# Nanobody mutants against a Hyphomicrobiales mRNA interferase

Target mRNA interferase: MTRPIGGRPLAAKPGDYCPEAGDVIWIDLDPTLGHEQSGRRPAIVVSPRSYNAVAGLCVICPITSRVRGYPFEAVLPEGASVRGVVLADQPRSISWEKRPIMPAGRAPDALLTEVRERLAALLGIE

Starting nanobody, numbered sequentially along its chain: QVQLVESGGALVQPGGSLRLSCAASGRSISTYDMRWYRQAPGKEREWVAYISKDGTTTIYEDSVKGRFTISRDDARNTVYLQMNSLKPEDTAVYYCAASRLGRGYLAQYWGQGTQVTVSS

Here is the predicted structure of the unmutated complex.
Amino acid sequence: MTRPIGGRPLAAKPGDYCPEAGDVIWIDLDPTLGHEQSGRRPAIVVSPRSYNAVAGLCVICPITSRVRGYPFEAVLPEGASVRGVVLADQPRSISWEKRPIMPAGRAPDALLTEVRERLAALLGIE
Amino acid sequence: QVQLVESGGALVQPGGSLRLSCAASGRSISTYDMRWYRQAPGKEREWVAYISKDGTTTIYEDSVKGRFTISRDDARNTVYLQMNSLKPEDTAVYYCAASRLGRGYLAQYWGQGTQVTVSS
């Protein structure tokens, strides 16, 4: 009996969410003390579910409404569920099992492609 | 290499219109995202408008949305900024920029700018 790389079986819990590349999620990337109503931000998942399920982690890029025109910003199309740009040069690994996250739909396939192109440029991947 | 030359800047009265052009040479802009920026005296350069390389996505800085329109004509290797309902706060040097992310790098090119002055 052979288990997937990483040692964790793909576990299915009833009603459990497992991030997939292209999903948009709300997550608190910079929790603060007190009862502040800020700190939660949307992000796009860029790592595939096959990794995410095994590792209990995922790689995300944050989404911001503050557009600066920087070429590593991947622009969300009009009508997207979240407005703004993806900061494709700020990937971050998070524990989706240990953090409260809220799914917020899926990005268009074209947007995920644009984000991955920027990540490839950032990392020197051909 | 891509060379960019902006034109169409002028002195115009408030409420007027201008069309800026950004002519590219050296390479086709068809694989480049194109942006307009502006810089007012004593201020930092700020982003104004964006059009994707396939032309399907445009976005605008909030203060110009509904007044400015970016477009591209890849056959003429040119990008335009149509500016309507101009206001004194639109006074700036306007720059276009072309960017392409290739595997392993960012390529970005800038024009030298064209002056827009909105004054009565």
């Amino acid at each position: 009996m052979t288990r997937p790389i990483g040692g964790r079986p793909l576990a299915a819990k009833p009603g459990d969410y497992c991030p997939e590349a292209g999903d948009v999620i709300w997550i608190d990337l910079d929790p603060t003390l007190g009862h502040e109503q800020s700190g939660r931000r949307p992000a796009i998942v860029v790592s595939p579910r096959s990794y995410n399920a095994v590792a209990g982690l995922c790689v995300i890029c944050p989404i911001t409404s503050r557009v600066r025109g920087y070429p590593f910003e991947a622009v969300l199309p009009e009508g997207a569920s979240v407005r703004g740009v993806v900061l494709a040069d700020q990937p971050r690994s998070i524990s989706w099992e240990k953090r409260p996250i809220m799914p917020a739909g899926r990005a268009p396939d074209a947007l995920l492609t644009e984000v991955r192109e920027r990540l490839a440029a950032l990392l020197g991947i051909e | 290499q891509v060379q960019l030359v902006e034109s169409g800047g002028a002195l115009v009265q408030p409420g007027g219109s201008l069309r800026l052009s950004c002519a590219a040479s050296g390479r086709s802009i068809s694989t480049y995202d194109m942006r307009w920026y502006r810089q007012a005296p004593g201020k930092e350069r700020e982003w104004v408008a964006y059009i994707s390389k396939d032309g399907t996505t445009t976005i605008y800085e909030d203060s110009v949305k509904g007044r400015f329109t970016i477009s591209r004509d890849d056959a003429r290797n040119t990008v335009y900024l149509q500016m309507n309902s101009l206001k004194p706060e639109d006074t700036a040097v306007y720059y276009c920029a072309a960017s392409r992310l290739g595997r392993g790098y960012l390529a970005q090119y800038w024009g030298q700018g064209t002056q827009v002055t909105v004054s009565s």

Nothing was measured in the lab: all structures and outcomes were computed predictions.

## Arg35→Ser + Gly104→Tyr

The Arg35→Ser + Gly104→Tyr mutant was predicted to bind far more weakly than its parent, the starting nanobody. In CDR1, Arg35 had rested on target Gly69 and hydrogen-bonded to its backbone, while Gly104 in CDR3 had grazed target Ala121 and Gly124. The mutant could not be placed reliably, and either serine's short reach or tyrosine's bulk could have been responsible.

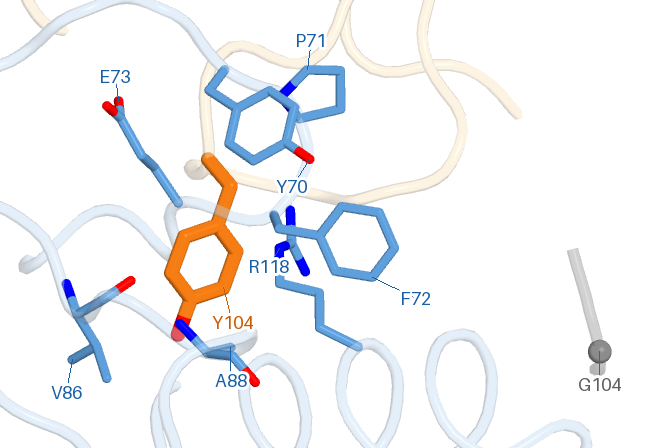
Gly104→Tyr overlaid on the parent's pose, with the old residue gray, the new one orange, and target residues including Pro71, Phe72 and Arg118 blue. In every panel, a dashed line is a polar contact in that particular model; the text counts only contacts that most of the models share.

## Leu106→Ala

Swapped into the parent, Leu106→Ala severely impaired predicted binding. This CDR3 leucine had lain against target Pro71 and Phe72. No dependable pose emerged with alanine, which was probably too small to cover that hydrophobic patch.

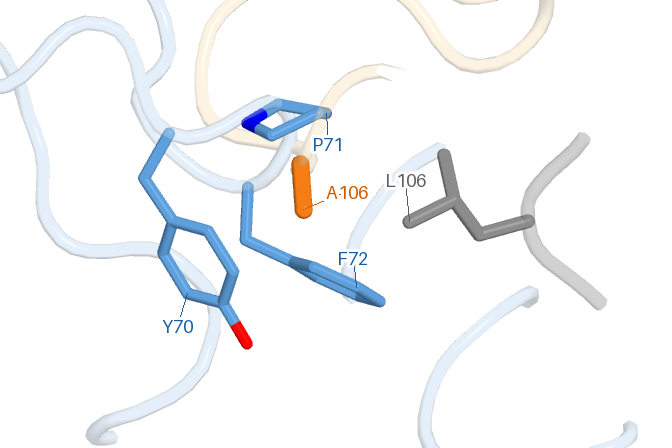
Leu106→Ala overlaid on the parent's pose, beside target Tyr70, Pro71 and Phe72.

## Leu101→Glu + Gly102→Trp

The modelled complex with the Leu101→Glu + Gly102→Trp mutant was less tight than the parent's. In CDR3, Leu101 had leaned on target Arg118. Glutamate formed a salt bridge with that arginine but also sat near target Glu114 and Glu117, where repulsion may have outweighed the gain. Gly102 had brushed target Ala121, whereas tryptophan found no lasting contact.

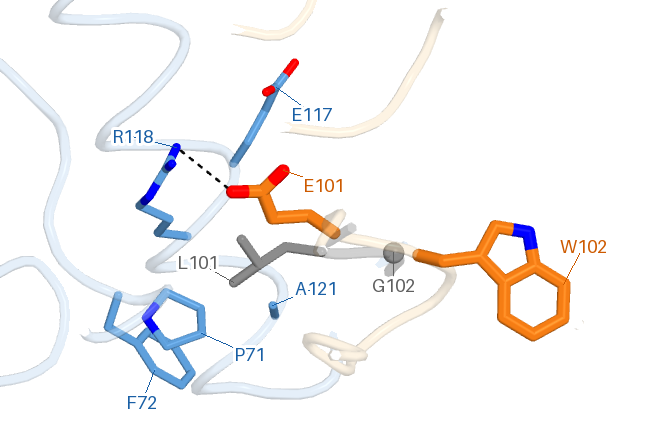
Leu101→Glu + Gly102→Trp with target Glu117, Arg118 and Ala121.

## Arg35→His + Gly102→Ile

With Arg35→His + Gly102→Ile, the nanobody ended up binding worse in the prediction. Histidine may have fallen short of the target Gly69 backbone that arginine reached, and isoleucine added bulk near target Ala121. The pose was too uncertain to confirm either explanation.

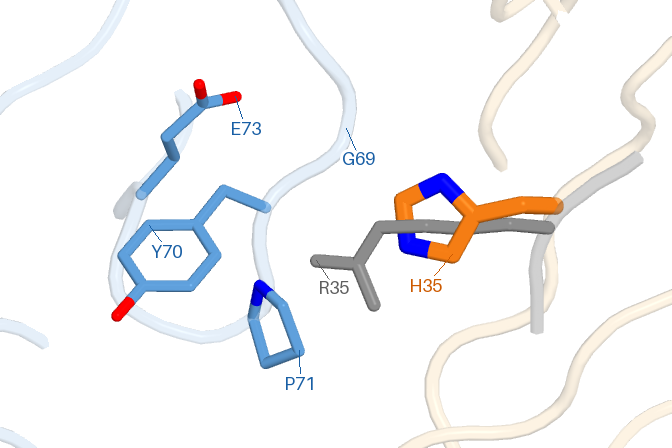
Arg35→His with target Gly69, Tyr70, Pro71 and Glu73.

## Tyr50→Phe + Ile59→Trp

For Tyr50→Phe + Ile59→Trp, predicted binding got much worse. Both CDR2 residues had touched target Val75, and Ile59 also met target Val67. Tryptophan may have been too large for this valine surface, though the mutant gave no trustworthy structure to inspect.

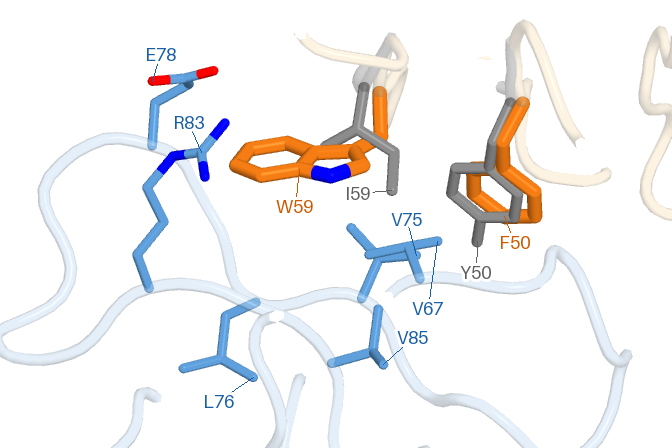
Tyr50→Phe + Ile59→Trp with target Val67, Val75 and Val85.

## Tyr50→Phe + Gly102→Arg + Leu106→Tyr

Together, Tyr50→Phe + Gly102→Arg + Leu106→Tyr made the nanobody a better predicted binder. Phe50 stayed on target Val75, Tyr106 covered target Pro71 and Phe72 as leucine had, and Arg102 only skimmed target Glu117 and Ala121.

The rest of CDR3 appeared to settle closer: Leu101 reached target Pro71, Arg103 met target Ala120, and Gly104 gained a backbone-to-backbone hydrogen bond with target Ile125. This mutant became the parent.

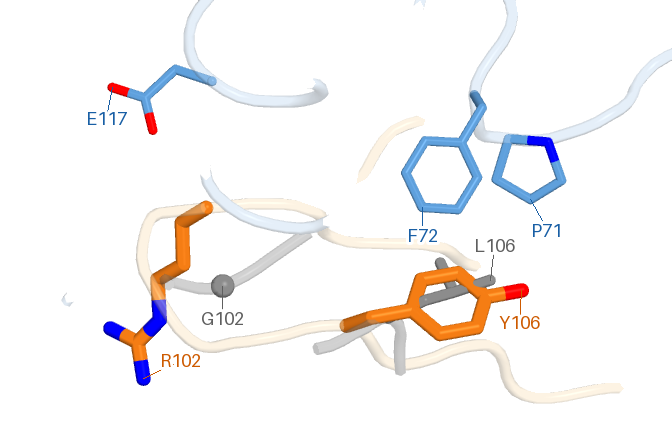
Leu106→Tyr and Gly102→Arg with target Pro71, Phe72 and Glu117.

## Thr57→Tyr + Arg102→Ile + Arg103→Tyr

The Thr57→Tyr + Arg102→Ile + Arg103→Tyr mutant was computed to bind much more weakly than the parent. Thr57 in CDR2 had touched target Val75 in the starting complex. The parent's Arg103 had hydrogen-bonded with target Glu117 and Glu126 and lain against target Ala120 and Ile125. Losing that arginine was plausibly costly, but the pose was unresolved and the mutations could not be separated.

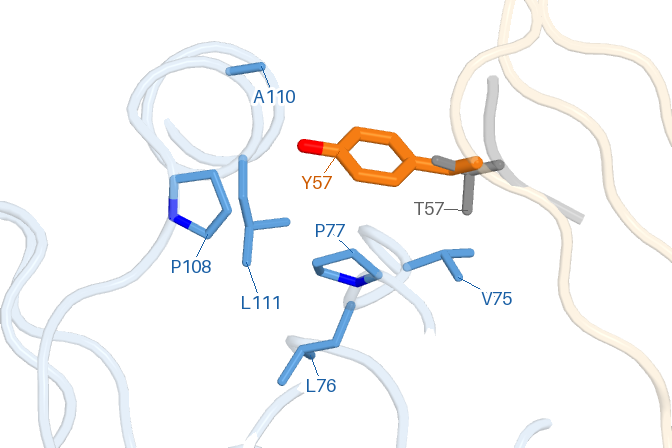
Thr57→Tyr with target Val75, Leu76 and Pro77.

## Arg102→Gly

Introduced into the parent, Arg102→Gly boosted predicted binding. Both residues made only glancing contact around target Glu117 and Ala121, so the contacts did not explain the gain. Glycine's backbone freedom may have suited the loop. The mutation was carried forward, alongside Phe50 and Tyr106.

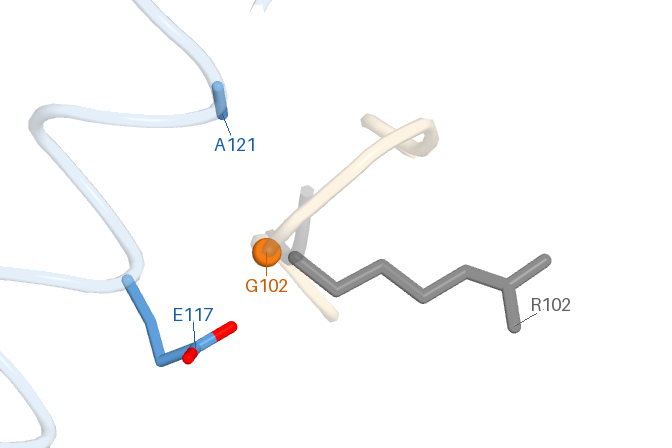
Arg102→Gly with target Glu117 and Ala121.

## Arg103→His

The Arg103→His complex was predicted to hold less tightly than the parent's. Histidine lay against target Ala120 and Glu126 but lacked the hydrogen bonds Arg103 had made with target Glu117 and the Glu126 backbone. A long, positive side chain probably suited this acidic area better. A new salt bridge from binder Lys53 to target Glu117 did not make up the difference.

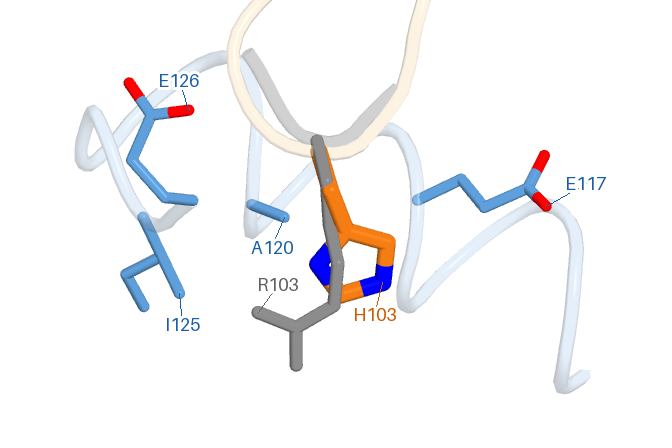
Arg103→His with target Glu117, Ala120, Ile125 and Glu126.

## Phe50→Tyr

As for Phe50→Tyr, the nanobody was expected to bind about as well as before. Either ring rested on target Val75, so the hydroxyl seemed unimportant, and the parent kept Phe50. This mutant differed from the start only by Tyr106, which pointed to Leu106→Tyr as the helpful part of the earlier triple mutation.

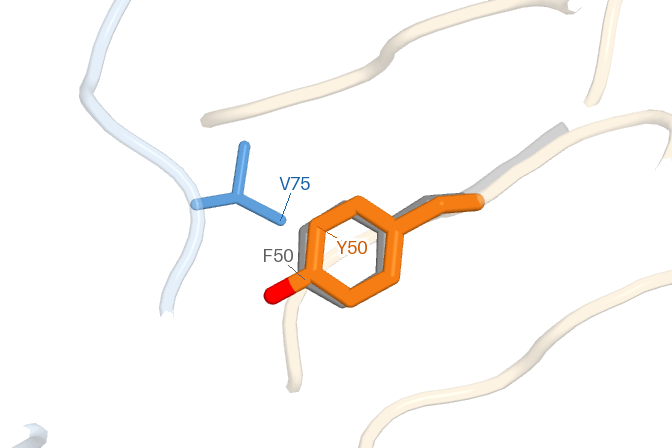
Phe50→Tyr with target Val75.

## Arg35→Ile

When it came to Arg35→Ile, computed binding got far worse. No reliable pose remained. Isoleucine's side chain cannot donate arginine's hydrogen bond to the target Gly69 backbone, a contact apparently worth more than any relief from repulsion by nearby target Arg118.

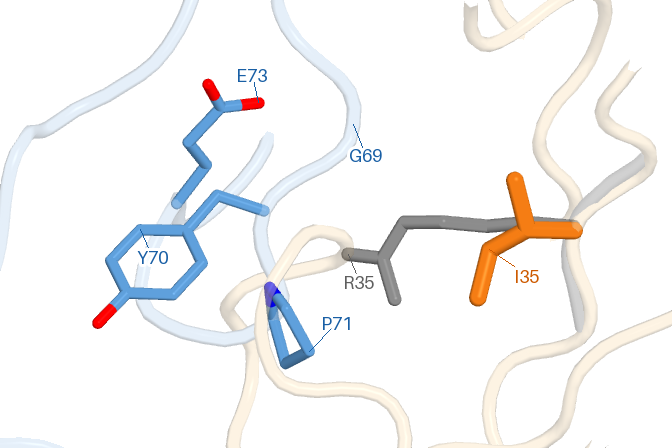
Arg35→Ile overlaid on the parent's pose, beside target Gly69, Tyr70 and Pro71.

## Gly102→His

Gly102→His made the nanobody a far poorer predicted binder. Glycine had only brushed target Glu117, Ala120 and Ala121, and the mutant's placement was uncertain. Such faint contacts could hardly explain the drop; a side chain here may instead have crowded the target helix or changed the loop's shape.

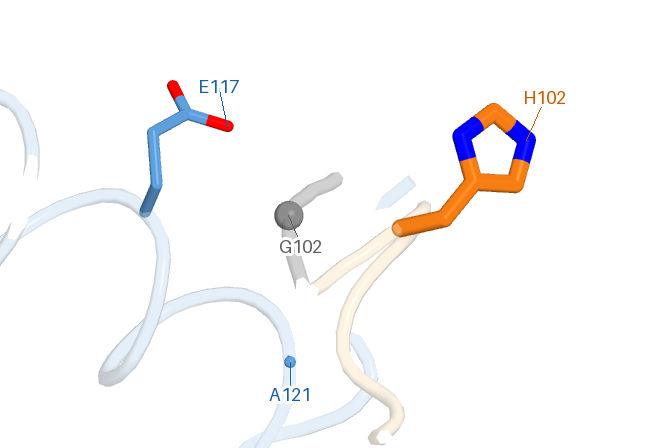
Gly102→His overlaid on the parent's pose, beside target Glu117 and Ala121.

## Ile59→Pro + Ser99→Asn

The Ile59→Pro + Ser99→Asn mutant was modelled as binding far more weakly than the parent. Proline kept isoleucine's contact with target Val75 but lost target Val67, and the pose shifted. In CDR3, Asn99 touched target Pro71 as serine had. Proline may have distorted the CDR2 backbone, although its effect was not isolated.

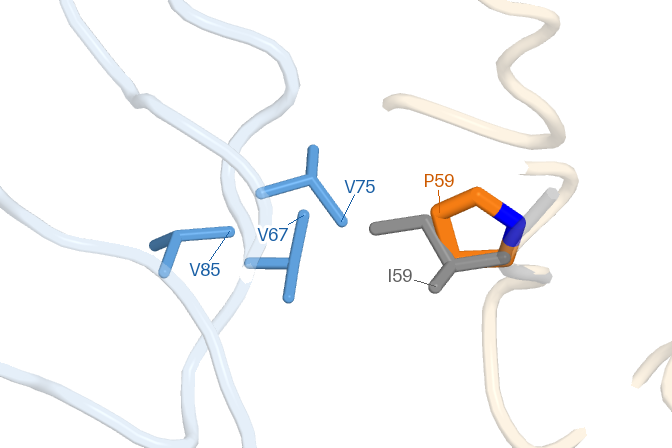
Ile59→Pro with target Val67, Val75 and Val85.

## Arg103→His + Gln108→Met

Placed in the parent, Arg103→His + Gln108→Met greatly impaired predicted binding. His103 retained only a contact with target Glu126, and binder Gly104 switched its backbone hydrogen bond from target Ile125 to Ala121. In CDR3, Met108 sat on target Pro71 just as glutamine had. The drop exceeded that of Arg103→His alone, suggesting that methionine added a cost in this pairing.

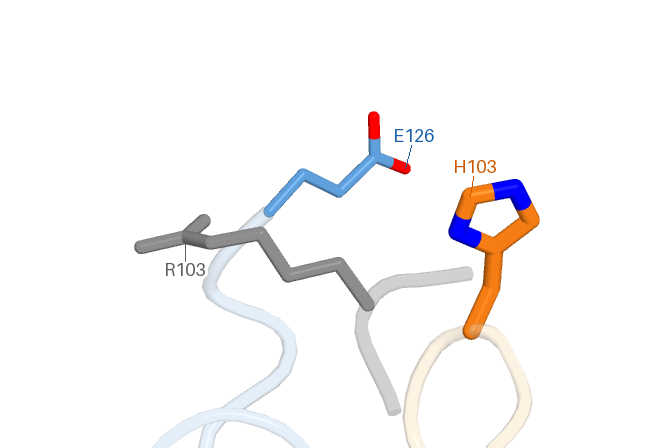
Arg103→His beside target Glu126, with the parent overlaid on the mutant's pose.

## Asp33→Glu + Arg35→Tyr + Thr58→Ile

The complex with Asp33→Glu + Arg35→Tyr + Thr58→Ile was predicted to be much less tight than the parent's. Asp33 in CDR1 had formed a salt bridge with target Arg118, while Thr58 in CDR2 had scarcely reached target Glu78. No convincing pose was found. Losing the bond from Arg35 to target Gly69 might have sufficed, so the other mutations could not be judged.

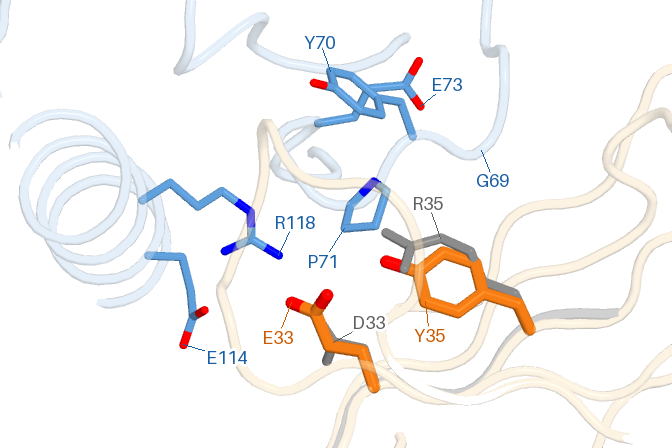
Asp33→Glu and Arg35→Tyr overlaid on the parent's pose, beside target Gly69, Glu114 and Arg118.

## Arg35→Trp + Phe50→Trp + Gly104→His

With Arg35→Trp + Phe50→Trp + Gly104→His, predicted binding ended up far worse. The original residues had engaged target Gly69, Val75 and Ile125, respectively. The mutant had no well-defined pose, which could have reflected crowding by the new rings, the loss of Arg35, or both.

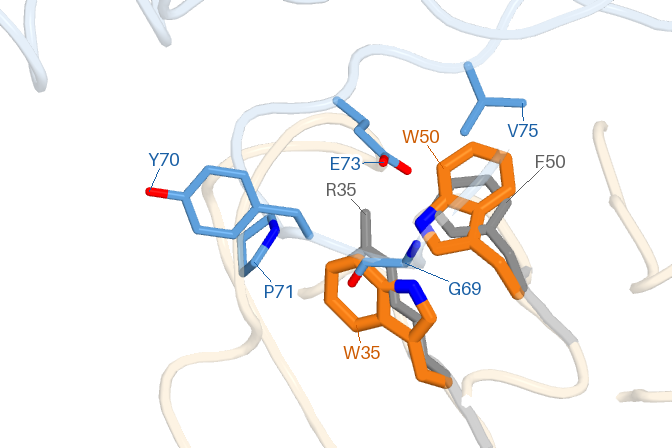
Arg35→Trp and Phe50→Trp overlaid on the parent's pose, beside target Gly69, Pro71 and Val75.

## Leu101→Ile + Tyr106→Leu

For Leu101→Ile + Tyr106→Leu, predicted binding got better. Ile101 kept leucine's contacts with target Pro71, Phe72 and Arg118, and Leu106 replaced tyrosine against target Phe72. Binder Arg103 gained a salt bridge with target Glu117, while the hydrogen bonds from Arg103 and Gly104 to the target backbone at Glu126 and Ile125 disappeared. A subtly different hydrophobic fit may have repositioned CDR3, but neither mutation could be credited alone. Both were kept.

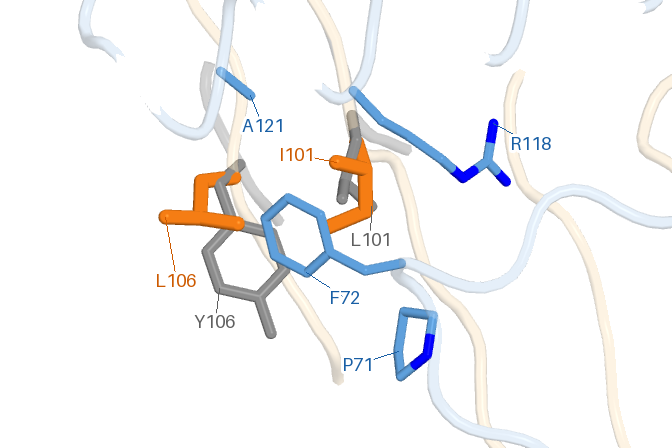
Leu101→Ile + Tyr106→Leu with target Pro71, Phe72, Arg118 and Ala121.

## The resulting nanobody and the target's preferences

The best design overall differed from the start by Tyr50→Phe + Leu101→Ile and was predicted to bind far better, with a confidently modelled interface.

Its sequence: QVQLVESGGALVQPGGSLRLSCAASGRSISTYDMRWYRQAPGKEREWVAFISKDGTTTIYEDSVKGRFTISRDDARNTVYLQMNSLKPEDTAVYYCAASRIGRGYLAQYWGQGTQVTVSS

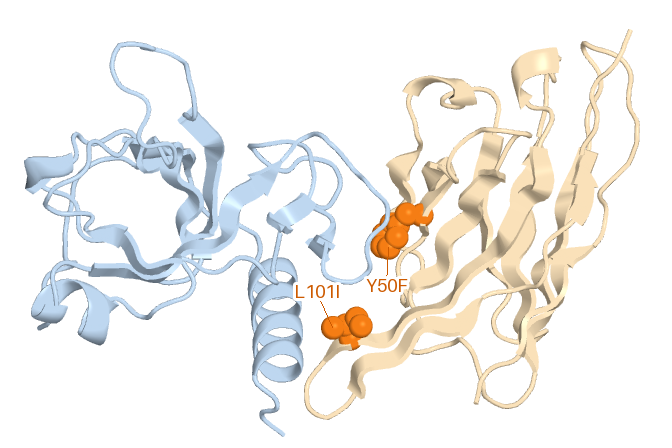
The whole complex, with the target pale blue, the nanobody pale orange, and its Phe50 and Ile101 side chains as orange spheres.

The predictions favored arginine at two binder positions: Arg35, bonded to the target Gly69 backbone, and Arg103, beside target Glu117 and Glu126. Every mutant lacking either fared worse. Framework Tyr37 and Trp47, never varied, also held the target loop around Gly69, while binder Asp33 and Lys53 formed salt bridges with target Arg118 and Glu114, respectively.

They also favored covering two hydrophobic patches. Target Pro71 and Phe72 were best served by binder Ile101 with Leu106, although tyrosine at 106 helped alongside Leu101; binder Ser99 and Gln108 completed that contact. Target Val75 accepted phenylalanine or tyrosine at binder position 50, with Ile59 spanning target Val67 and Val75.

The changes to avoid, by these predictions, were replacing either binder arginine, shrinking position 106 to alanine, and giving up Gly102. Glutamate at 101, tryptophan or proline at 59, bulky residues at 104 and methionine at 108 also looked unfavorable, though each appeared only alongside other mutations.